# Designing a minibinder for a DM13 domain

How does a small protein grip a surface with so few large side chains to hold? The site here, on a DM13 domain-containing protein from an unclassified Leptolyngbya, is rich in glycine, alanine and valine, with aspartates nearby. A binder must bury greasy patches without leaving backbone groups or charges stranded away from water.

The target sequence: MSTFSGLEGHTTTGSIGVAVIAGVGGDLAFQNFQTDADTSDLRAYLTIRGDLSKRTVDLGALQQTSGSFNVPFPDDTDISLFNVLIVKSGDRCIGKAHIA

The starting minibinder, 92 residues long: SNGAAYIIVMDGKDANGEPALTITMRDENGKEETYTIAQSHPKYVEKIKELNREALKEVRANPKDAAAVREKYEKKFKAIIKAYEEQVAKEQ

Co-folded model of the target and the binder:
Amino acid sequence: MSTFSGLEGHTTTGSIGVAVIAGVGGDLAFQNFQTDADTSDLRAYLTIRGDLSKRTVDLGALQQTSGSFNVPFPDDTDISLFNVLIVKSGDRCIGKAHIA
Amino acid sequence: SNGAAYIIVMDGKDANGEPALTITMRDENGKEETYTIAQSHPKYVEKIKELNREALKEVRANPKDAAAVREKYEKKFKAIIKAYEEQVAKEQ
């Protein structure tokens, strides 16, 4: 399910999809994203099964921290290798979502 | 804004609350349509996922032509969706 689950005691909601976007970057679509975690330092990572110690793609700081927005991944990323998106607030994992 | 045109594929639910793949397409005029393919039809679900990965690769290879690529793939998505809907109709 592409719906966010909260982690480390946080409530994080919303969903993600894989998007093709004409004229604008961003290949992951965050939909109705919300979190009760501190949003001053949110970052997103593509992972294999949520494991940050293995191969990951650092998607960088989220430019928008709530609502619906798109986040690009690097052009050379084979998205099919990754199945869980992790969002961190600082050093804490605050949400995860399965990638369809 | 006038808004980006896009195609978004994600897991969701159909109108009856059953597991489905959702396909949302927004054209260059901002018209948005959403379709569902039940997870009980995995051939069609996989065809959509494969097509979406193909579209992403082509958009990335042809960034100046992204709008044309999106329109091309919109037609391909709709063809698969039509075939799925015809199959479901035969089953009823």

Every structure and binding effect described here is computed, not measured. Each variant is built on the best design so far, called the parent, and compared with it. Edited residues always belong to the binder, and the residues they touch belong to the target.

## The binder's first strand and first helix

The starting design has no reliably modelled position on the target. What should we expect from A5I, in a loop, together with M10L, in the first strand? Probably diminished binding. The variant cannot be placed reliably either, so contacts offer no explanation.

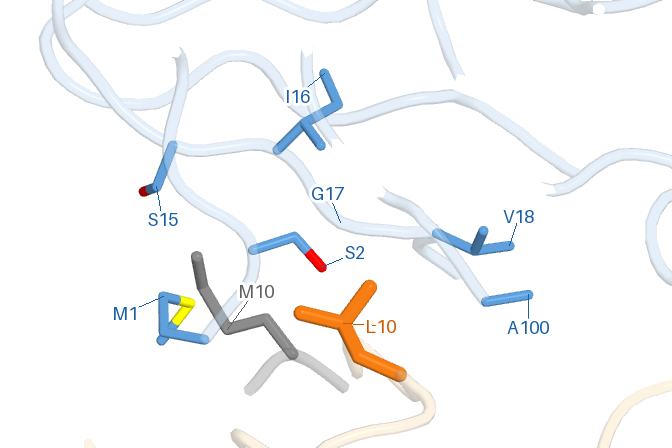
M10L near target Ile16, Gly17 and Val18, with the old side chain gray, the new one orange and the target's residues blue. These views use one predicted model apiece and draw its polar contacts as dashes; the text goes by what most predictions agree on, which may be fewer bonds.

Do I8E and D11N, both in the first strand, bring about stronger binding? No, predicted binding weakens. One edit adds a charge and the other removes one, but without a dependable structure we cannot blame either.

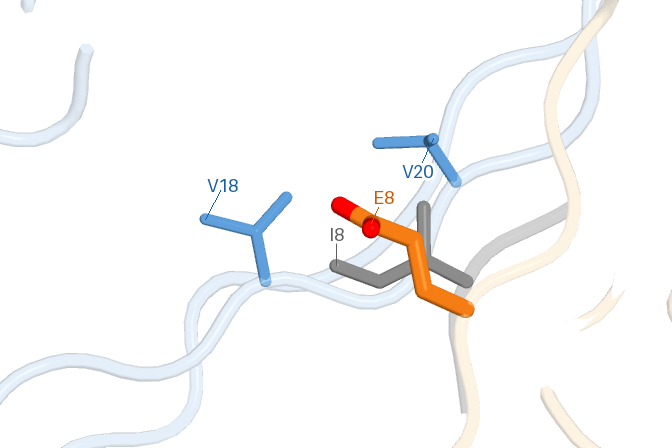
I8E near target Val18 and Val20, with the old binder laid onto the new pose.

True or false: K49W and R60Y, which trade positive charges in the first helix for aromatic rings, would favor binding. False; they are predicted to disfavor it. The placement remains uncertain, leaving the cause unknown.

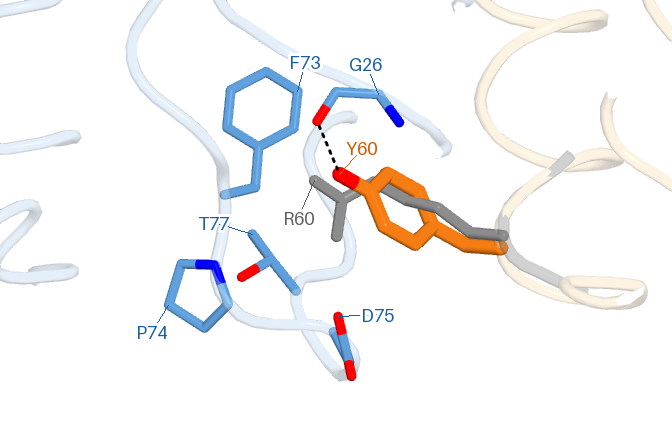
R60Y near target Phe73, Pro74 and Asp75, with the old binder laid onto the new pose.

Before we order D11V in the strand and L56I in the helix, do they hurt binding? No, they are predicted to help, and this variant becomes the parent. A credible complex appears, with Val11 against target Ala100 and Ile56 against Gly26 and Phe73. Replacing aspartate may spare the cost of burying a charge, while isoleucine may fit its patch better, but the two effects cannot be separated.

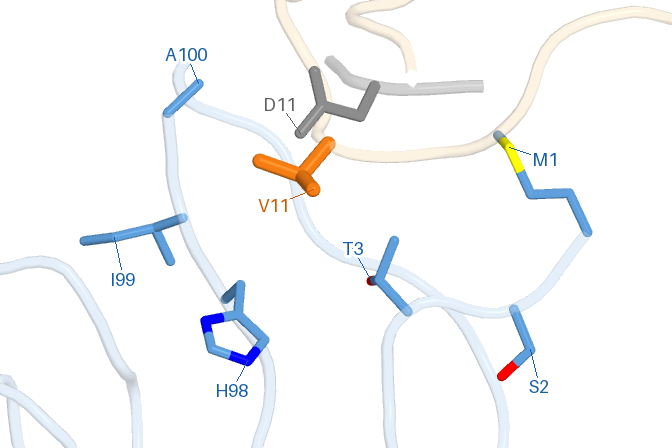
D11V beside target His98, Ile99 and Ala100.

## The strand pairing

Binder Ile8 lies over target Gly17 and Ala19, and Val9 shares a backbone hydrogen bond with Val18. Is I8H with V9F a favorable change? No, it is predicted to be strongly unfavorable, and the complex becomes uncertain. Two rings may crowd the closely paired strands.

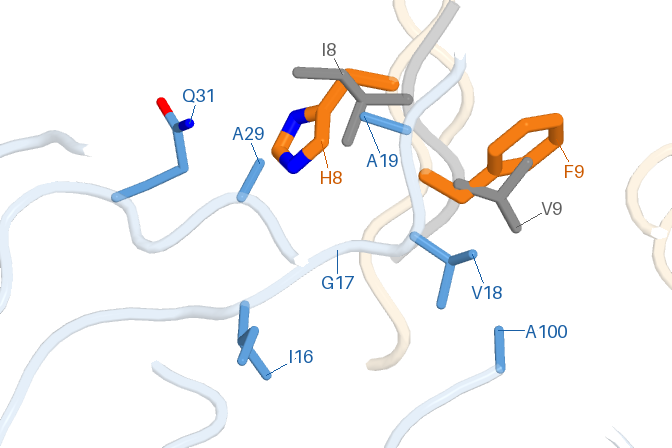
I8H and V9F near target Gly17, Val18 and Ala19, with the variant laid onto the parent's pose.

What is the expected outcome of I8V and V9H at those same positions? Probably much diminished binding, again with no trustworthy placement. Valine would cover less of the target, and histidine puts a polar ring in place of a hydrocarbon, so either could be responsible.

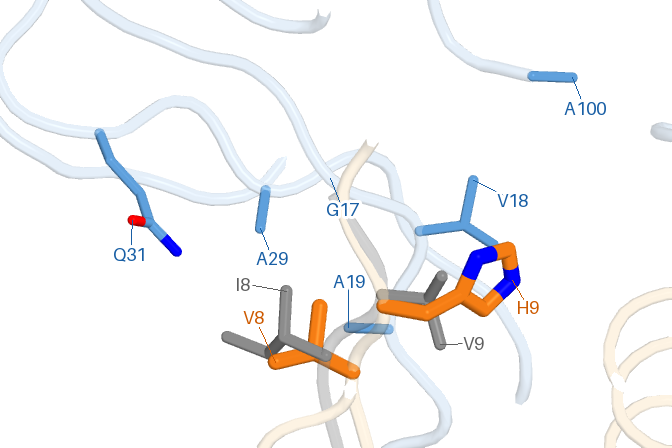
I8V and V9H near target Gly17, Val18 and Ala19.

## The helix face and the neighboring strand

Binder Ile7 pairs its backbone with target Val20. Arg60 hydrogen-bonds to the backbones of Gly26, Phe73 and Pro74, rests against Phe73 and forms a salt bridge with Asp75. Do I7A and R60I strengthen binding? No, predicted binding weakens greatly, and the model no longer settles on a complex. Isoleucine cannot supply arginine's polar contacts, and alanine may support the strand less well.

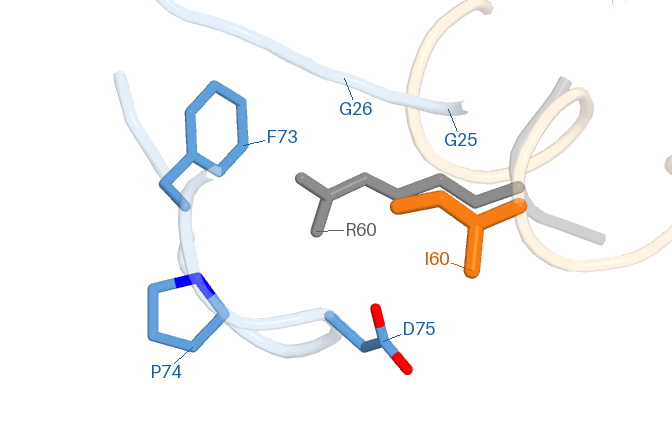
R60I near target Gly26, Phe73 and Asp75.

Binder Lys13, in a loop, grazes target Met1, while Ile56 meets Gly26 and Phe73. True or false: K13M with I56T would favor binding. False; the prediction is weaker binding. Met13 sits more firmly against Met1, but Thr56 only brushes Ala19, Val20, Gly26 and Asp27, and Arg60 loses its hydrogen bond to Gly26. The smaller, polar threonine probably underfills the patch.

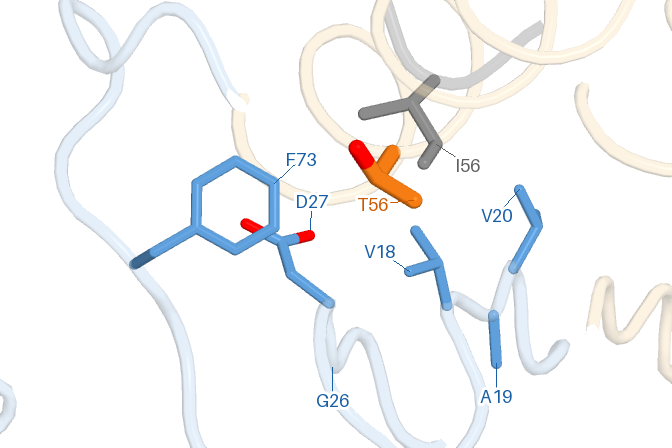
I56T near target Val20, Gly26 and Phe73.

Before we order I8L and I56Y, replacing the isoleucines over target Ala19 and Phe73, do they hurt? Yes, predicted binding suffers badly, and no dependable complex remains. Tyrosine may be too large for the space under the helix, although leucine's different branching could also matter.

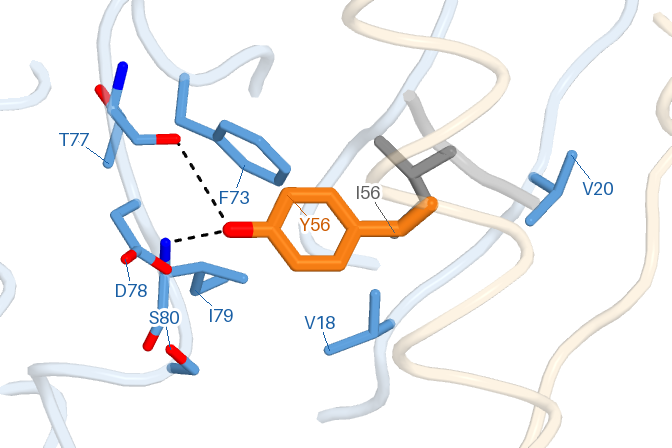
I56Y near target Val20, Phe73 and Ile79.

Binder Met10 contacts target Ile16, Gly17 and Gln31, and Val59 contacts Val20 and Gly25. Is M10K with V59L favorable? No, it is computed to be very unfavorable, with the binder's position left in doubt. Lysine would bring a charge to a largely nonpolar contact; leucine's share in the loss is unknown.

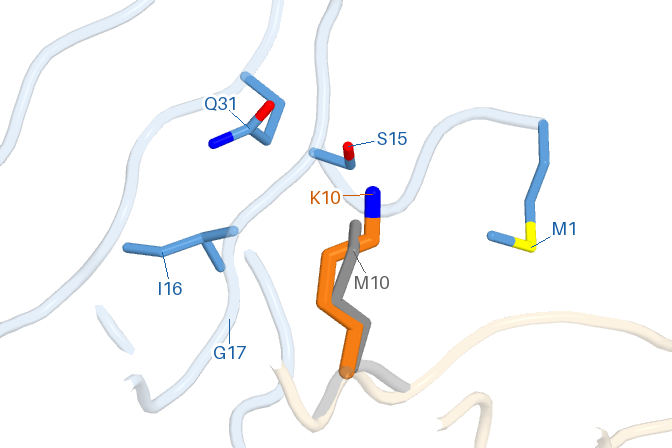
M10K near target Ile16, Gly17 and Gln31, with the variant laid onto the parent's pose.

Binder Ala55 just reaches target Val20, and Arg60 holds its network around Asp75. What do we expect from A55L and R60K? Probably far weaker binding, and the placement becomes unreliable. Lysine keeps the charge but lacks arginine's broad array of hydrogen-bond donors, while leucine may push the helix away.

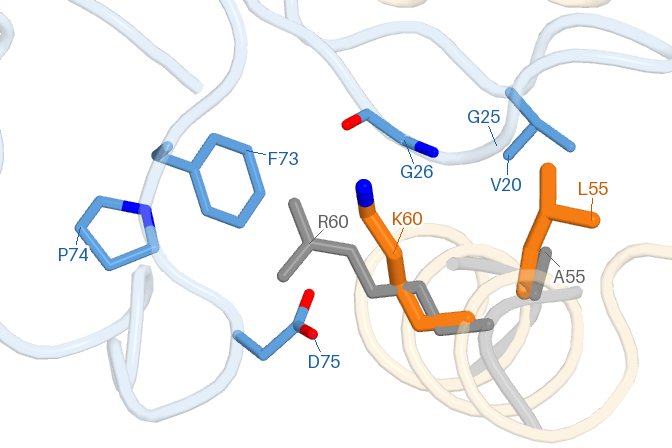
R60K and A55L near target Val20, Phe73 and Asp75, with the variant laid onto the parent's pose.

Back at the isoleucines covering target Gly17 and Gly26, do I8H and I56F bring stronger binding? No, modelled binding falls sharply, and the complex is again ill defined. Both aromatic replacements at position 56 have now fared badly, which suggests limited room, though each came with an edit at position 8.

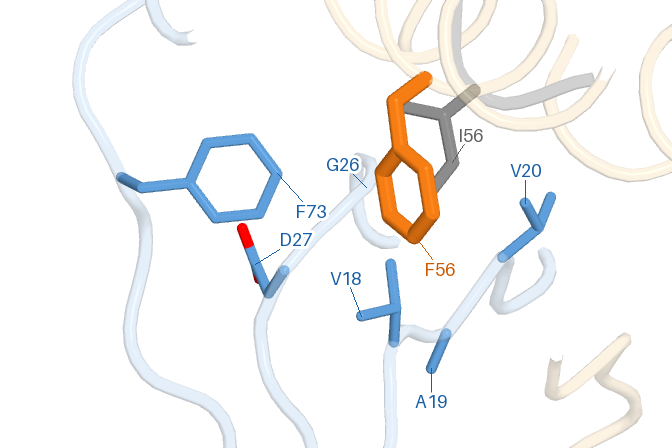
I56F near target Val20, Gly26 and Phe73.

## The two ends of the paired strands

Binder Val9 pairs with target Val18, and Ala66, in the second helix, touches Ala22. True or false: V9A with A66R would favor binding. False; it is expected to disfavor it. Ala9 keeps the backbone bond, and Arg66 lies against Val24 and hydrogen-bonds to the backbones of Gly23 and Val24.

Elsewhere, binder Ile7 gains a backbone bond and side-chain contact with Ile21, and Asn52 meets Val20. However, the bonds from binder Ala5 to Ala22 and from Asn52 to Val18 disappear, as does Tyr6's contact with Ile21. The new contacts apparently fail to pay for this rearrangement.

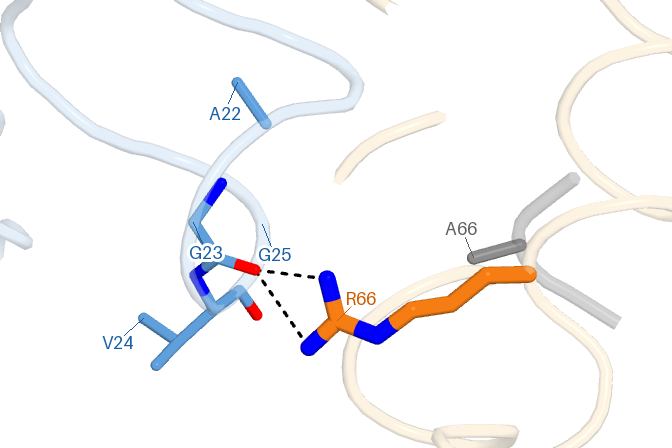
A66R beside target Ala22, Gly23 and Val24.

Binder Ile8 covers target Gly17 and Ala19, and Lys49, in the first helix, rests against Ala100. Before we order I8F and K49Q, do they hurt? Yes, predicted binding suffers severely, with no convincing complex. Phenylalanine may fit poorly over the strand, and glutamine may lose lysine's contact.

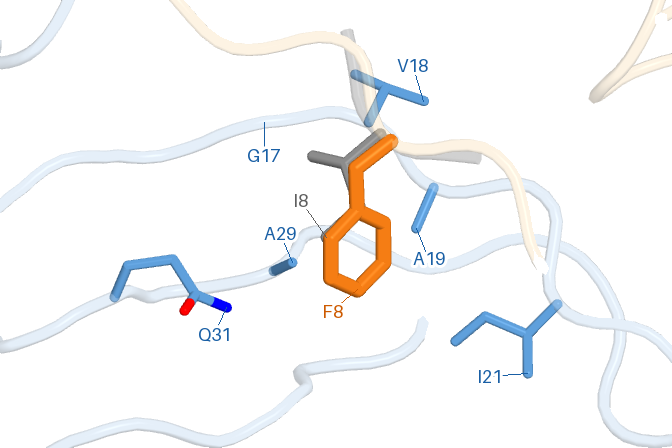
I8F near target Gly17, Ala19 and Ile21.

Binder Ala5 shares a backbone hydrogen bond with target Ala22, and Val11 touches Ala100. Is A5P with V11F favorable? No, the prediction is unfavorable, and the placement turns uncertain. Proline has no backbone NH to donate and restricts the chain, while phenylalanine may overfill valine's spot.

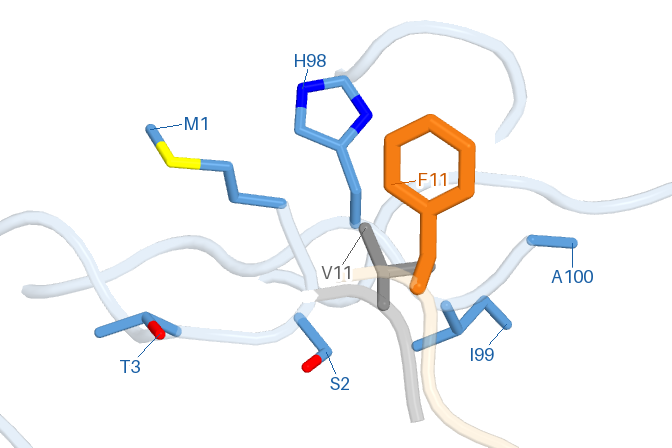
V11F near target His98, Ile99 and Ala100.

## The helix and strand across the site

Binder Val59 contacts target Val20 and Gly25, next to Arg60 and its salt bridge with Asp75. What is the likely outcome of V59G and R60Q? Probably greatly diminished binding, without a reliable model of the complex. Glycine removes a packing side chain and tends to loosen helices, and glutamine cannot form the salt bridge.

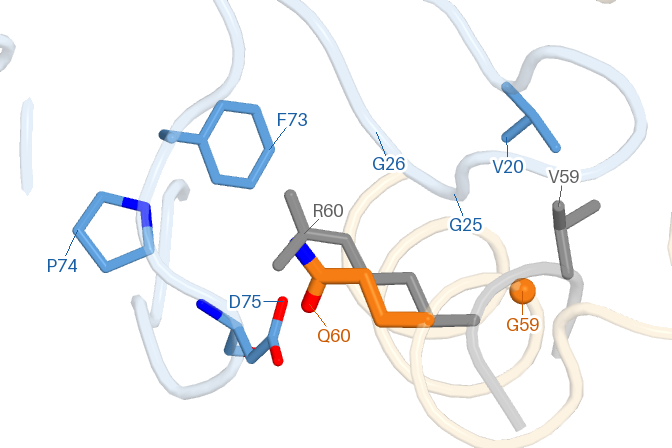
R60Q and V59G near target Val20, Gly25 and Asp75.

Binder Met10 touches target Ile16, Gly17 and Gln31, while Arg53 lies against Ile79 and Ser80. Do M10I and R53N bring about stronger binding? Yes, stronger binding is predicted, and this variant becomes the parent. Ile10 keeps Ile16 and Gly17, Asn53 keeps Ser80, and Arg60 loses its bond to Pro74. These thinner contacts do not explain the gain. One possibility is that isoleucine, branched at its first side-chain carbon, steadies the strand.

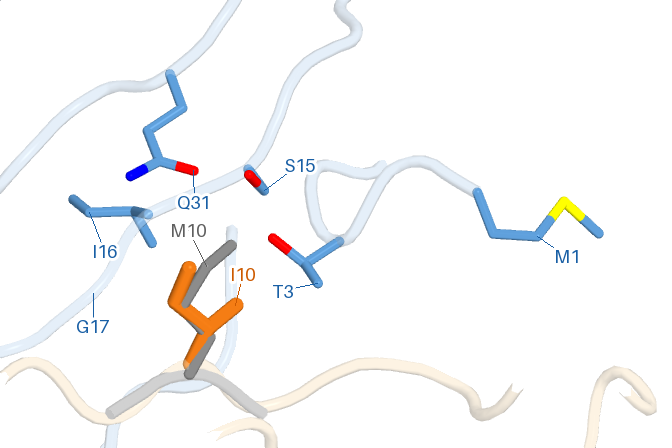
M10I beside target Ile16, Gly17 and Gln31.

Binder Ile8 still sits over target Gly17 and Ala19, and Ala66 against Ala22. True or false: I8Y with A66E would favor binding. False; it is predicted to disfavor it strongly, and the binder cannot be placed with confidence. A bulky ring and a new charge may both suit these small nonpolar residues poorly.

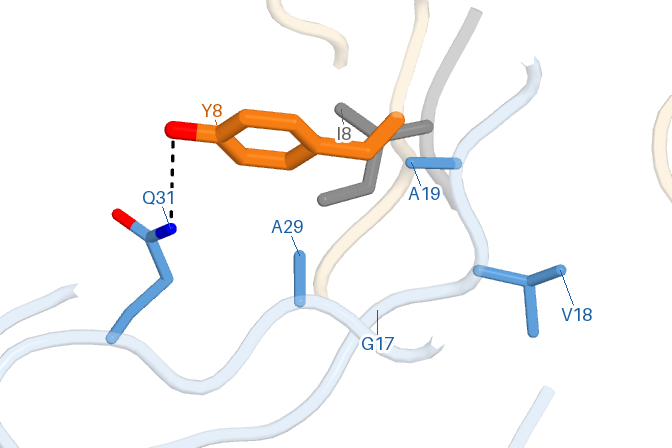
I8Y near target Gly17, Ala19 and Gln31.

Binder Ala5 bonds to the backbone of target Ala22, and Val59 meets Val20 and Gly25. Before we order A5V and V59M, do they hurt binding? No, they are predicted to help greatly, and both are kept. Val5 now contacts Ile21, Met59 reaches Ala22 as well as Val20 and Gly25, and binder Ile7 gains side-chain contact with Val20. Flexible methionine may follow this surface better than valine or leucine can, though neither edit was tested alone.

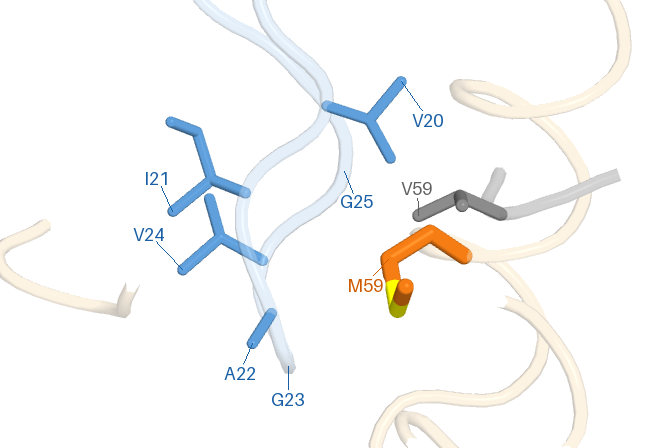
V59M beside target Val20, Ala22 and Gly25.

## What the target asks of a binder

That last variant is the best overall. It carries A5V, M10I, D11V, R53N, L56I and V59M, has a confidently modelled interface, and is predicted to bind far better than the starting design.

Its sequence: SNGAVYIIVIVGKDANGEPALTITMRDENGKEETYTIAQSHPKYVEKIKELNNEAIKEMRANPKDAAAVREKYEKKFKAIIKAYEEQVAKEQ

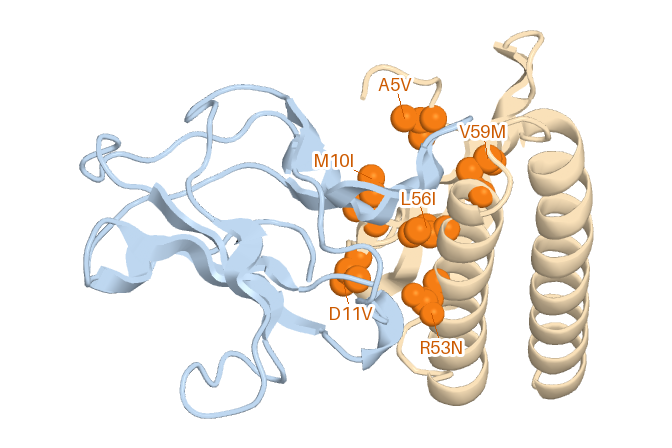
The final complex, with the target pale blue, the binder pale orange and side chains that differ from the start as orange spheres.

The predictions favor a binder strand that pairs with the target's backbone: Val9 with target Val18, Tyr6 and Ile7 with Val20, and the adjoining Ala4 with Ala22. Along it they favor compact, branched hydrocarbons, with Val5 against target Ile21, Ile8 over Gly17 and Ala19, isoleucine at position 10, and Val11 against His98, Ile99 and Ala100.

On the helix, they favor aliphatic Ile56 and flexible Met59 around target Val20 and Gly25, with polar groups alongside. Binder Asn52 bonds to the backbone of Val18, Asn53 to Asp78 and the Ile79 backbone, and Lys57 to the backbones of Asp75 and Thr77. Arg60 supplies the salt bridge to Asp75.

The predictions discourage replacing binder Ile8 or Arg60, since every variant that does so fares worse. They also weigh against rings at positions 9, 11 and 56, threonine at 56, proline at 5, and charged side chains at 10 and 66. Because all edits came in pairs, these preferences are inferences, firmest where several variants agree.